Single changes to a nanobody against a STAS/SEC14 domain-containing protein

The target is a STAS/SEC14 domain-containing protein from Zetaproteobacteria, possibly one domain of a longer chain: MHQNRSINRSGAISYRLLINQEDDVLRVKLSGQWAYRDSKAFWAMVVRKSQARGLNKVLVMFQLVDSISIQQACELARSASIAFRDQNIRLAVADCNKRSFPNISFWQMAADGSNSSQLFEQMNDAEQWLENN

The starting binder is a nanobody (VHH) of 120 residues: QVQLQESGGGLVQPGGSLRLSCAASGSISSNNAVGWYRQTPGNQRELVATIFSDNAKFYADSLKGRFTISRENAENTVYLQMNSLKPEDTAIYYCKYVNAWSSGKGSSYWGQGTQVTVSS

The two are predicted to dock like this:
């Protein structure tokens, strides 16, 4: 069981981060109000956790209540592309927040042409993509 | 289905300018993004710039300031204005059209590419 963490920022923003391993996949779930801040640090942490366990498959699930701007969505995807470059780690991202998904769905446009990551609307599709590739 | 036609590439001297055009036709959605990518031999395609249907724009850090993405008000043609061109900008430039993912449905389309060569 990995740590839950709440960070209060600017008027009671708080989120939870769950990290565990299931089979050969690092699973990261982020829920609550994160405000999409400091995405570079988030991805760096995910890469370090995967490397520490010797894993090359990562599933990140966003269950945030925040809305995301196009600029935030682009930075989220671009910082992921940079962090995972040359790491031999495949990243699947699932986002179930209907208010954010239209902007985050442009993931491939903002991920700097990288094919090391892919966005999914549903977790089952992300899991199958990781299993089949 | 969407078809894309790039144009405007060619041979130009260092310091020169080119304007690339990406004309889209077919089933154009109201919520979309168009991006320019470039590719050199042996490398992955690199995102250069993106324009969204709400006119938001994104530029790769290494190219900021020299390139400007824009679109015609009719939203069927996207332009990449490339100024102060350098030999390292030599590449095949591709446009990519993506509609917003909705209800498990999303699509993307690539153009055929247009060559940009910067050489003295």
């Amino acid at each position: 069981m990995h740590q839950n963490r709440s960070i209060n920022r600017s008027g009671a923003i708080s989120y939870r981060l769950l990290i565990n391993q299931e089979d050969d996949v690092l699973r990261v779930k982020l829920s609550g109000q994160w405000a999409y801040r400091d995405s570079k640090a988030f991805w760096a942490m995910v890469v370090r956790k995967s490397q520490a366990r010797g894993l090359n498959k990562v599933l990140v699930m966003f269950q945030l209540v925040d809305s995301i701007s196009i600029q935030q969505a682009c930075e989220l995807a671009r910082s992921a592309s940079i962090a995972f470059r040359d790491q031999n780690i495949r990243l699947a991202v699932a986002d179930c927040n209907k208010r954010s998904f239209p902007n985050i769905s442009f993931w491939q446009m903002a991920a700097d042409g990288s094919n090391s990551s892919q966005l999914f609307e549903q977790m089952n599709d992300a899991e199958q993509w990781l299993e089949n590739n | 289905q969407v078809q894309l036609q790039e144009s405007g590439g060619g041979l130009v001297q260092p310091g020169g300018s080119l304007r690339l055009s990406c004309a889209a036709s077919g089933s154009i959605s109201s919520n979309n993004a168009v991006g320019w990518y470039r590719q050199t031999p042996g490398n992955q395609r690199e995102l250069v710039a993106t324009i969204f249907s709400d006119n938001a724009k994104f530029y790769a850090d290494s190219l900021k300031g020299r390139f400007t993405i824009s679109r015609e008000n009719a939203e069927n043609t996207v332009y990449l204005q490339m100024n102060s061109l350098k030999p390292e900008d030599t590449a095949i430039y591709y446009c990519k059209y993506v509609n917003a993912w909705s209800s498990g449905k999303g699509s993307s389309y690539w153009g055929q590419g247009t060559q940009v060569t910067v050489s003295s």

Residues are numbered sequentially along each chain, not by an antibody scheme. All structures and binding outcomes described here are computed, and none is measured.

In the starting model, the nanobody covers two helical stretches of the target. On one, binder residues Phe52, Ala56 and Phe58 of CDR2 lie against target Ile70, Cys74 and Arg78. On the other, target Phe106 and Met109 form a hydrophobic patch: binder Ala33 and Val98 touch both, Phe52 and Ala100 reach Phe106, and Tyr37, Thr50 and Lys96 surround Met109. Binder Leu47 rests on target Ala110, and Trp101 of CDR3 meets target Phe101 and Ser105. Each mutant is made from, and compared with, the best design up to that point, called the baseline.

Mutant 1. Once Gly104→Ser is introduced in CDR3, the nanobody becomes a tighter binder in the prediction. The glycine only grazes target Glu121, and the serine has no stable contact with the target. The one gain lies in CDR2, where the backbone of binder Tyr59 forms a hydrogen bond to target Gln71. Serine allows fewer backbone conformations than glycine and may steady the loop, but the local contacts do not explain the result. The change is kept in the baseline.

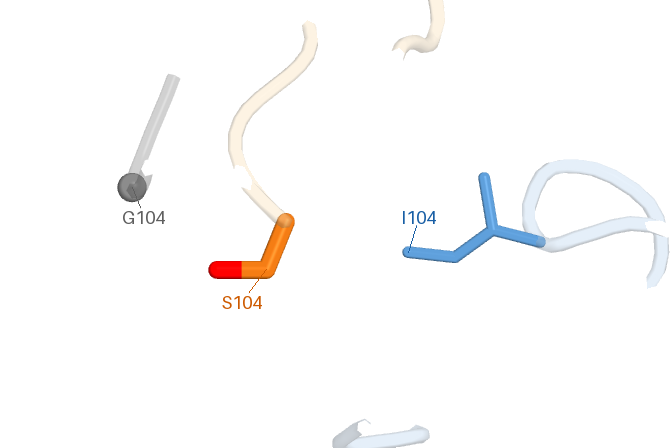
Gly104→Ser near target Ile104, with the old binder laid onto the new pose; in the close-ups the old side chain is gray, the new one orange and target residues blue. In every panel, a dashed line is a polar contact in that particular model; the text follows the consensus of the predictions, so the two can differ.

Mutant 2. With Ala100→Leu in CDR3, the predicted association with the target seems to deteriorate sharply. The alanine lightly touches target Ser105, whereas the leucine mutant cannot be placed on the target with confidence. There are therefore no new contacts to examine, but a plausible reading is that the space beside this helix admits a methyl group and not a long, branched side chain. Ala100 stays.

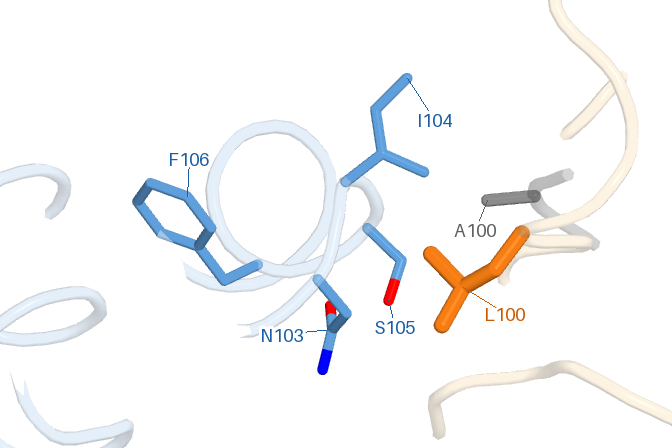
Ala100→Leu laid onto the earlier design's pose, with target Asn103, Ile104, Ser105 and Phe106.

Mutant 3. Phe58→Ile in CDR2 greatly weakens predicted binding to the target. In the baseline, the phenyl ring lies across target Gln71, Cys74 and Glu75, which span a turn of helix. With isoleucine, no reliable complex emerges. Both residues are hydrophobic, so the loss suggests that shape matters here: a shorter, β-branched side chain probably cannot cover the surface that a flat ring does. The change is discarded.

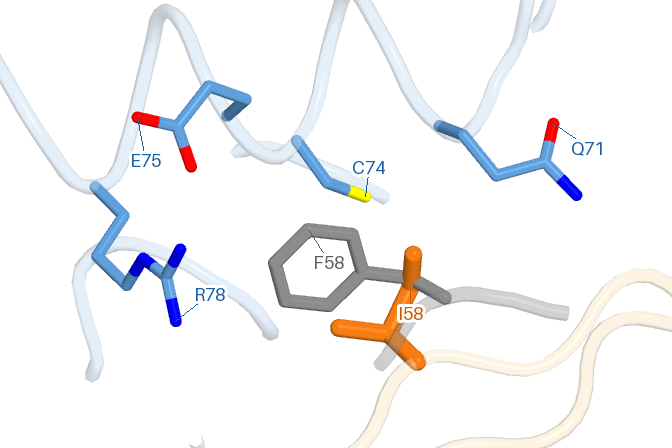
Phe58→Ile with target Gln71, Cys74, Glu75 and Arg78.

Mutant 4. For Ser107→His in CDR3, modelled binding deteriorates relative to the baseline. The serine makes marginal contact with target Gln108, and the histidine makes no lasting contact at all. The larger ring thus adds nothing to the interface, although so faint a lost contact hardly accounts for the decline. Ser107 is retained.

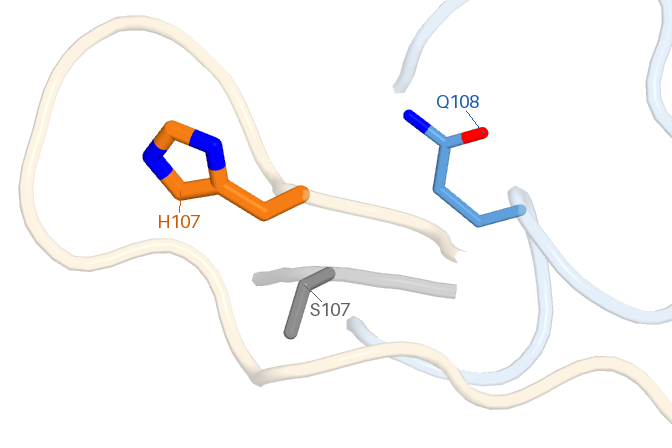
Ser107→His with target Gln108.

Mutant 5. Phe58→Asn is a large loss for predicted binding. The ring's packing against target Gln71, Cys74 and Glu75 is removed, and the position of the mutant on the target becomes uncertain. An amide could in principle form hydrogen bonds with the glutamine or glutamate, but it is short and offers little nonpolar surface. Taken with the isoleucine result, this points to a need for the reach and flat face of an aromatic ring. The baseline is unchanged.

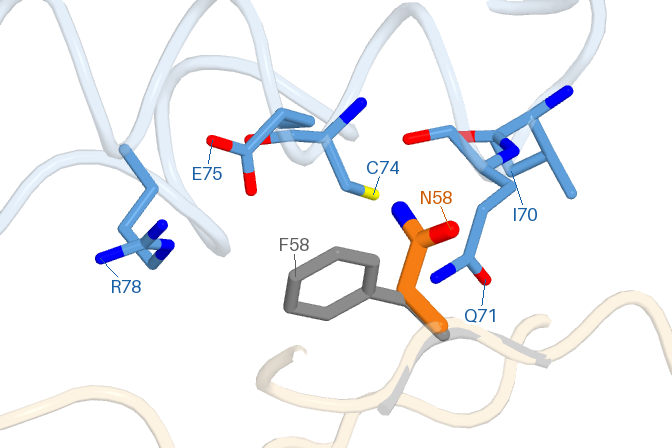
Phe58→Asn laid onto the earlier design's pose, with target Ile70, Gln71, Cys74, Glu75 and Arg78.

Mutant 6. Once Ser104→Asp is introduced, the nanobody is expected to be a weaker binder. The serine has no persistent target contact in this baseline, and the aspartate only brushes target Gln118. Elsewhere, framework Gln44 of the binder loses its packing against target Arg85. A negative charge may be unwelcome in a part of the loop that can approach target Glu121, but the contacts show no such repulsion directly. Ser104 stays.

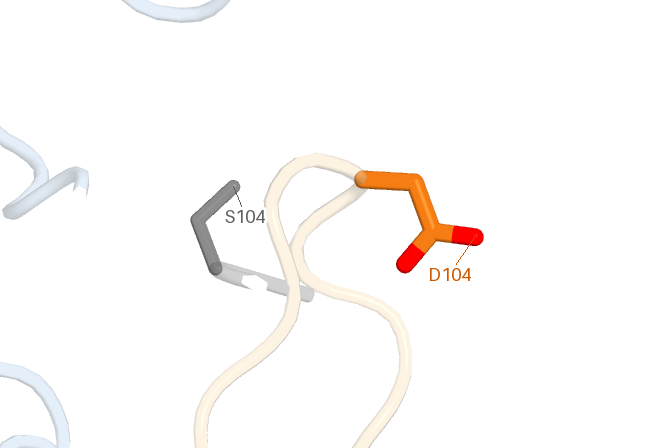
Ser104→Asp with the old binder laid onto the new pose and no target residue close enough to be drawn.

Mutant 7. With Phe58→Tyr, the modelled association seems to improve. Tyrosine preserves the packing on target Gln71, Cys74 and Glu75 and adds a hydrogen bond to Glu75. This fits all three substitutions at the position: the ring appears to supply the fit against the helix, and a hydroxyl at its tip can serve the polar side chains there without sacrificing that fit. Tyr58 joins Ser104 in the baseline.

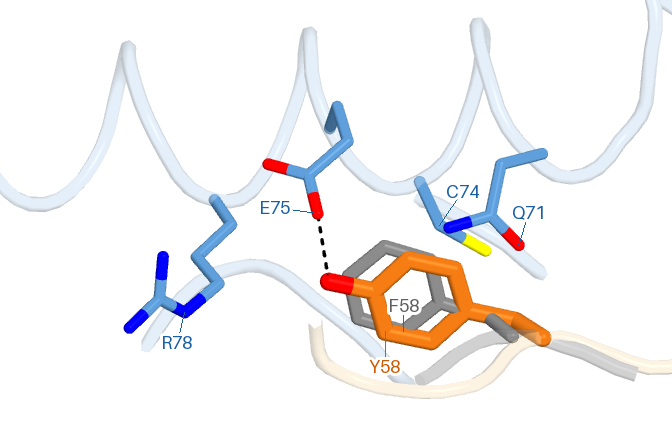
Phe58→Tyr with target Gln71, Cys74, Glu75 and Arg78.

Mutant 8. Ser103→Ala in CDR3 greatly strengthens predicted binding. The serine has no steady partner on the target. The alanine packs against target Leu119 and Phe120, in a strand, and against the adjoining Glu121, while its backbone forms hydrogen bonds to Gln108 and Glu121.

The effect extends beyond this residue. Binder Asn31 now packs on target Ile104, and binder Lys96 packs on target Met109 and donates a hydrogen bond to its backbone. Two contacts are lost, binder Tyr37 with target Met109 and binder Phe52 with target Ser105. Removing the hydroxyl probably lets a small nonpolar side chain settle against the strand, bringing the loop's backbone within bonding distance. The change is carried forward.

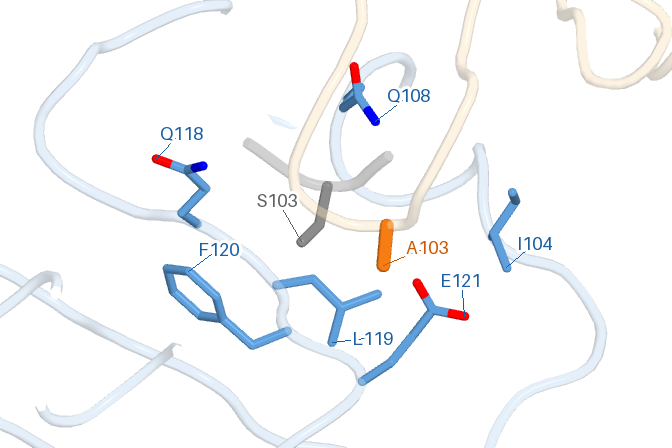
Ser103→Ala with target Ile104, Gln108, Gln118, Leu119, Phe120 and Glu121.

Mutant 9. For Ser104→Pro, computed binding falls far below the baseline. With Ala103 in place, Ser104 is now part of the interface: it packs on target Gln118 and Phe120, bonds to Gln118 through its backbone, and forms a backbone-to-backbone hydrogen bond with Leu119. Proline retains only the bond to Gln118. Binder Asn31 also leaves target Ile104, and the hydrogen bonds from binder Lys96 to target Met109 and from binder Ser102 to target Gln108 disappear. Proline has no amide hydrogen and restricts the backbone, which likely makes it a poor partner for a strand. The change is not kept.

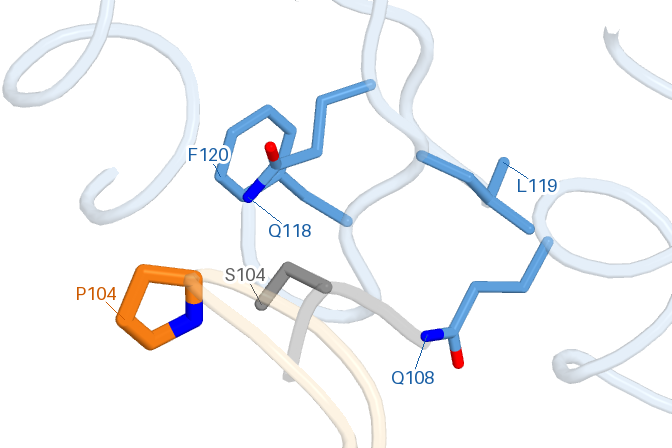
Ser104→Pro with target Gln108, Gln118, Leu119 and Phe120.

Mutant 10. Ala56→Asn in CDR2 is a loss for predicted binding. Both residues pack on target Ile70, but the rest of the interface shifts. Binder Tyr37 and Phe52 gain contact with target Met109, and Phe52 with target Ser105, while binder Asn31 loses target Ile104 and binder Lys96 loses both its packing and its hydrogen bond at Met109. This largely reverses the rearrangement that accompanies Ala103. A larger, polar side chain against isoleucine may nudge the nanobody out of that arrangement. Ala56 stays.

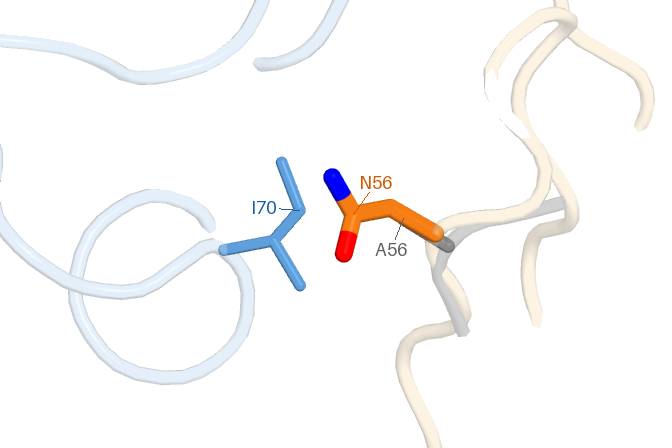
Ala56→Asn with target Ile70.

Mutant 11. Once Ala103→Pro is introduced, the nanobody becomes a much weaker binder in the model. Proline packs on target Ile104 and Leu119, but it gives up the alanine's contacts with Phe120 and Glu121 and both of its backbone hydrogen bonds. The binder's Asn31, Gln44 and Lys96 also lose interactions with target Ile104, Arg85 and Met109, respectively. Nonpolar character alone appears insufficient, and the position seems also to need a backbone free to form hydrogen bonds. Ala103 is retained.

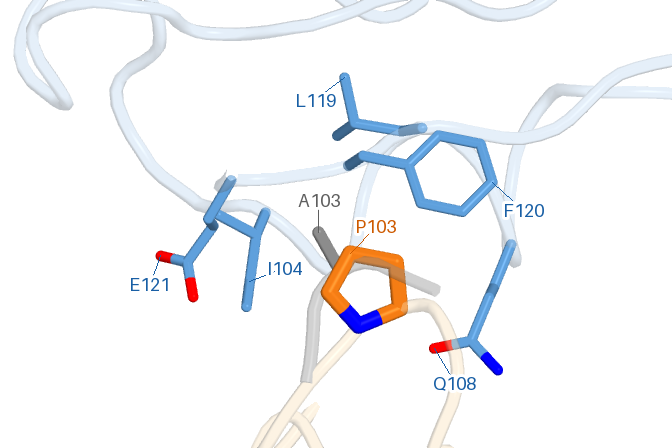
Ala103→Pro with target Ile104, Gln108, Leu119, Phe120 and Glu121.

Mutant 12. With Ala100→Leu, now made in the baseline carrying Tyr58 and Ala103, the predicted association again seems to deteriorate severely. The alanine here packs against target Ser105, and its replacement once more leaves no trustworthy binding geometry. The same outcome in two backgrounds supports the inference that there is little room at this position. The change is discarded.

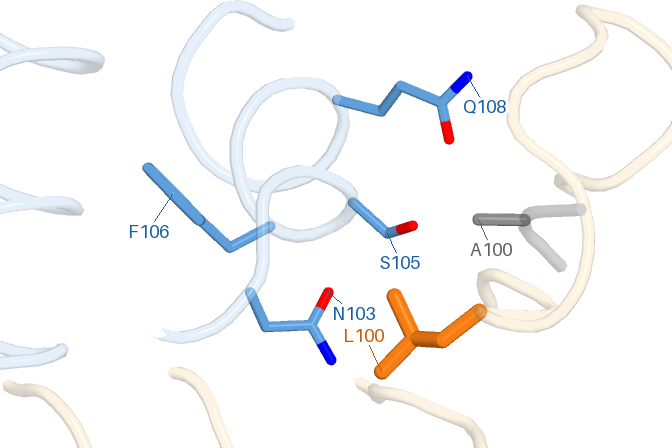
Ala100→Leu with target Asn103, Ser105, Phe106 and Gln108.

Mutant 13. Phe52→Gly in CDR2 greatly weakens computed binding. The phenylalanine bridges both helical stretches, packing on target Ile70 and Cys74 on one side and Asn103 and Phe106 on the other. Glycine keeps only a faint contact with Phe106. Binder Thr50 and Tyr37 pick up target Phe106 and Met109, respectively, but binder Asn31 loses target Ile104, and binder Lys96 and Ser102 lose their hydrogen bonds to target Met109 and Gln108. Removing the ring probably leaves a gap that its neighbours cannot fill. Phe52 stays.

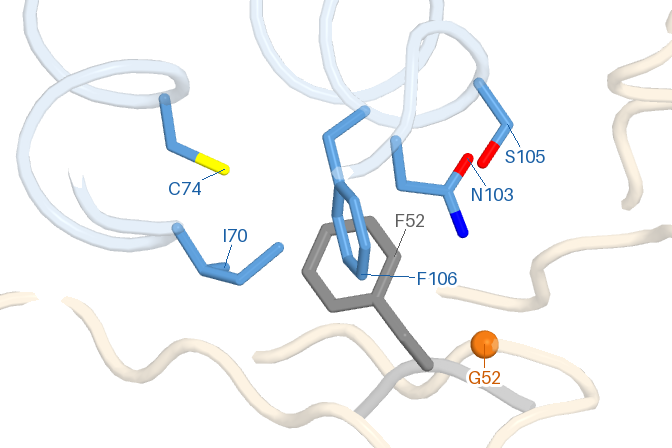
Phe52→Gly with target Ile70, Cys74, Asn103, Ser105 and Phe106.

Mutant 14. For Gly106→His in CDR3, predicted binding remains about level with the baseline. The glycine scarcely reaches target Gln108, whereas the histidine packs against it and forms a hydrogen bond. Binder Ser108 also gains a bond to Gln108, and binder Ala100 gains contact with target Ile104. However, the backbones of binder Ser102 and Ala103 both lose their bonds to Gln108. The glutamine appears simply to exchange partners, and the change is not adopted.

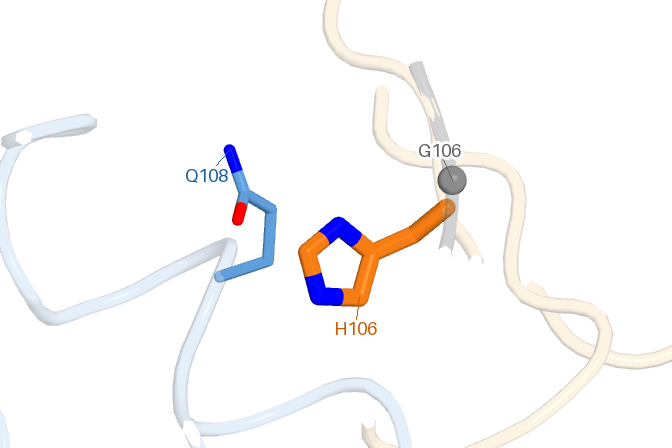
Gly106→His with target Gln108.

Mutant 15. Ser102→Asp in CDR3 is a large loss for predicted binding. The serine's backbone forms a hydrogen bond to target Gln108, while the aspartate merely grazes target Ile104. Binder Asn31 loses its contact with that isoleucine, and binder Lys96 loses both interactions with target Met109. A carboxylate is costly to shield from water and may be repelled by target Glu121, either of which could displace the loop. The change is discarded.

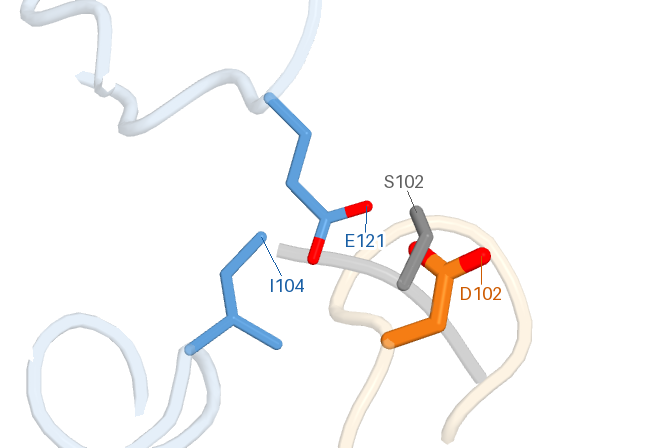
Ser102→Asp with target Ile104 and Glu121.

The best design is mutant 8, which carries Phe58→Tyr/Ser103→Ala/Gly104→Ser. Its modelled interface is confident, and it is predicted to bind far better than the starting nanobody.

Final sequence: QVQLQESGGGLVQPGGSLRLSCAASGSISSNNAVGWYRQTPGNQRELVATIFSDNAKYYADSLKGRFTISRENAENTVYLQMNSLKPEDTAIYYCKYVNAWSASKGSSYWGQGTQVTVSS

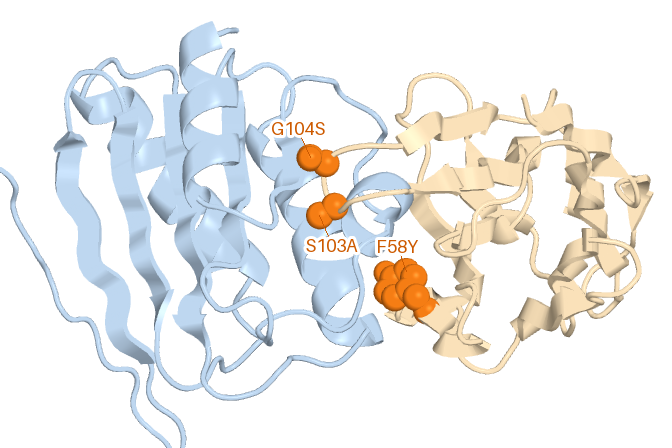
The whole final complex, with the target in pale blue, the binder in pale orange and the side chains that differ from the start as orange spheres.

For this target, the predictions favor two aromatic residues in CDR2. Binder Phe52 fills the space between target Ile70, Cys74 and Phe106. Binder Tyr58 lays its ring on the helix and, in the final model, forms hydrogen bonds to both Glu75 and Arg78. Beside them, a small nonpolar residue at binder position 56 suits target Ile70. Target Met109 is enclosed by binder Ala33, Thr50, Lys96 and Val98, with Tyr37 and Lys96 bonding to the target backbone around it, although none of these positions is varied here.

In CDR3, the predictions favor small, uncharged residues. Binder Ala100 fits against target Ser105, and Ser102, Ala103 and Ser104 bring their backbone up to target Gln108 and the segment from Gln118 to Glu121. They disfavor leucine at binder position 100, aspartate at 102 or 104, proline at 103 or 104, asparagine at 56, histidine at 107, and loss of the ring at 52 or 58. Histidine at 106 is tolerated, but new contacts to target Gln108 bring no predicted benefit when they replace the loop's existing backbone bonds.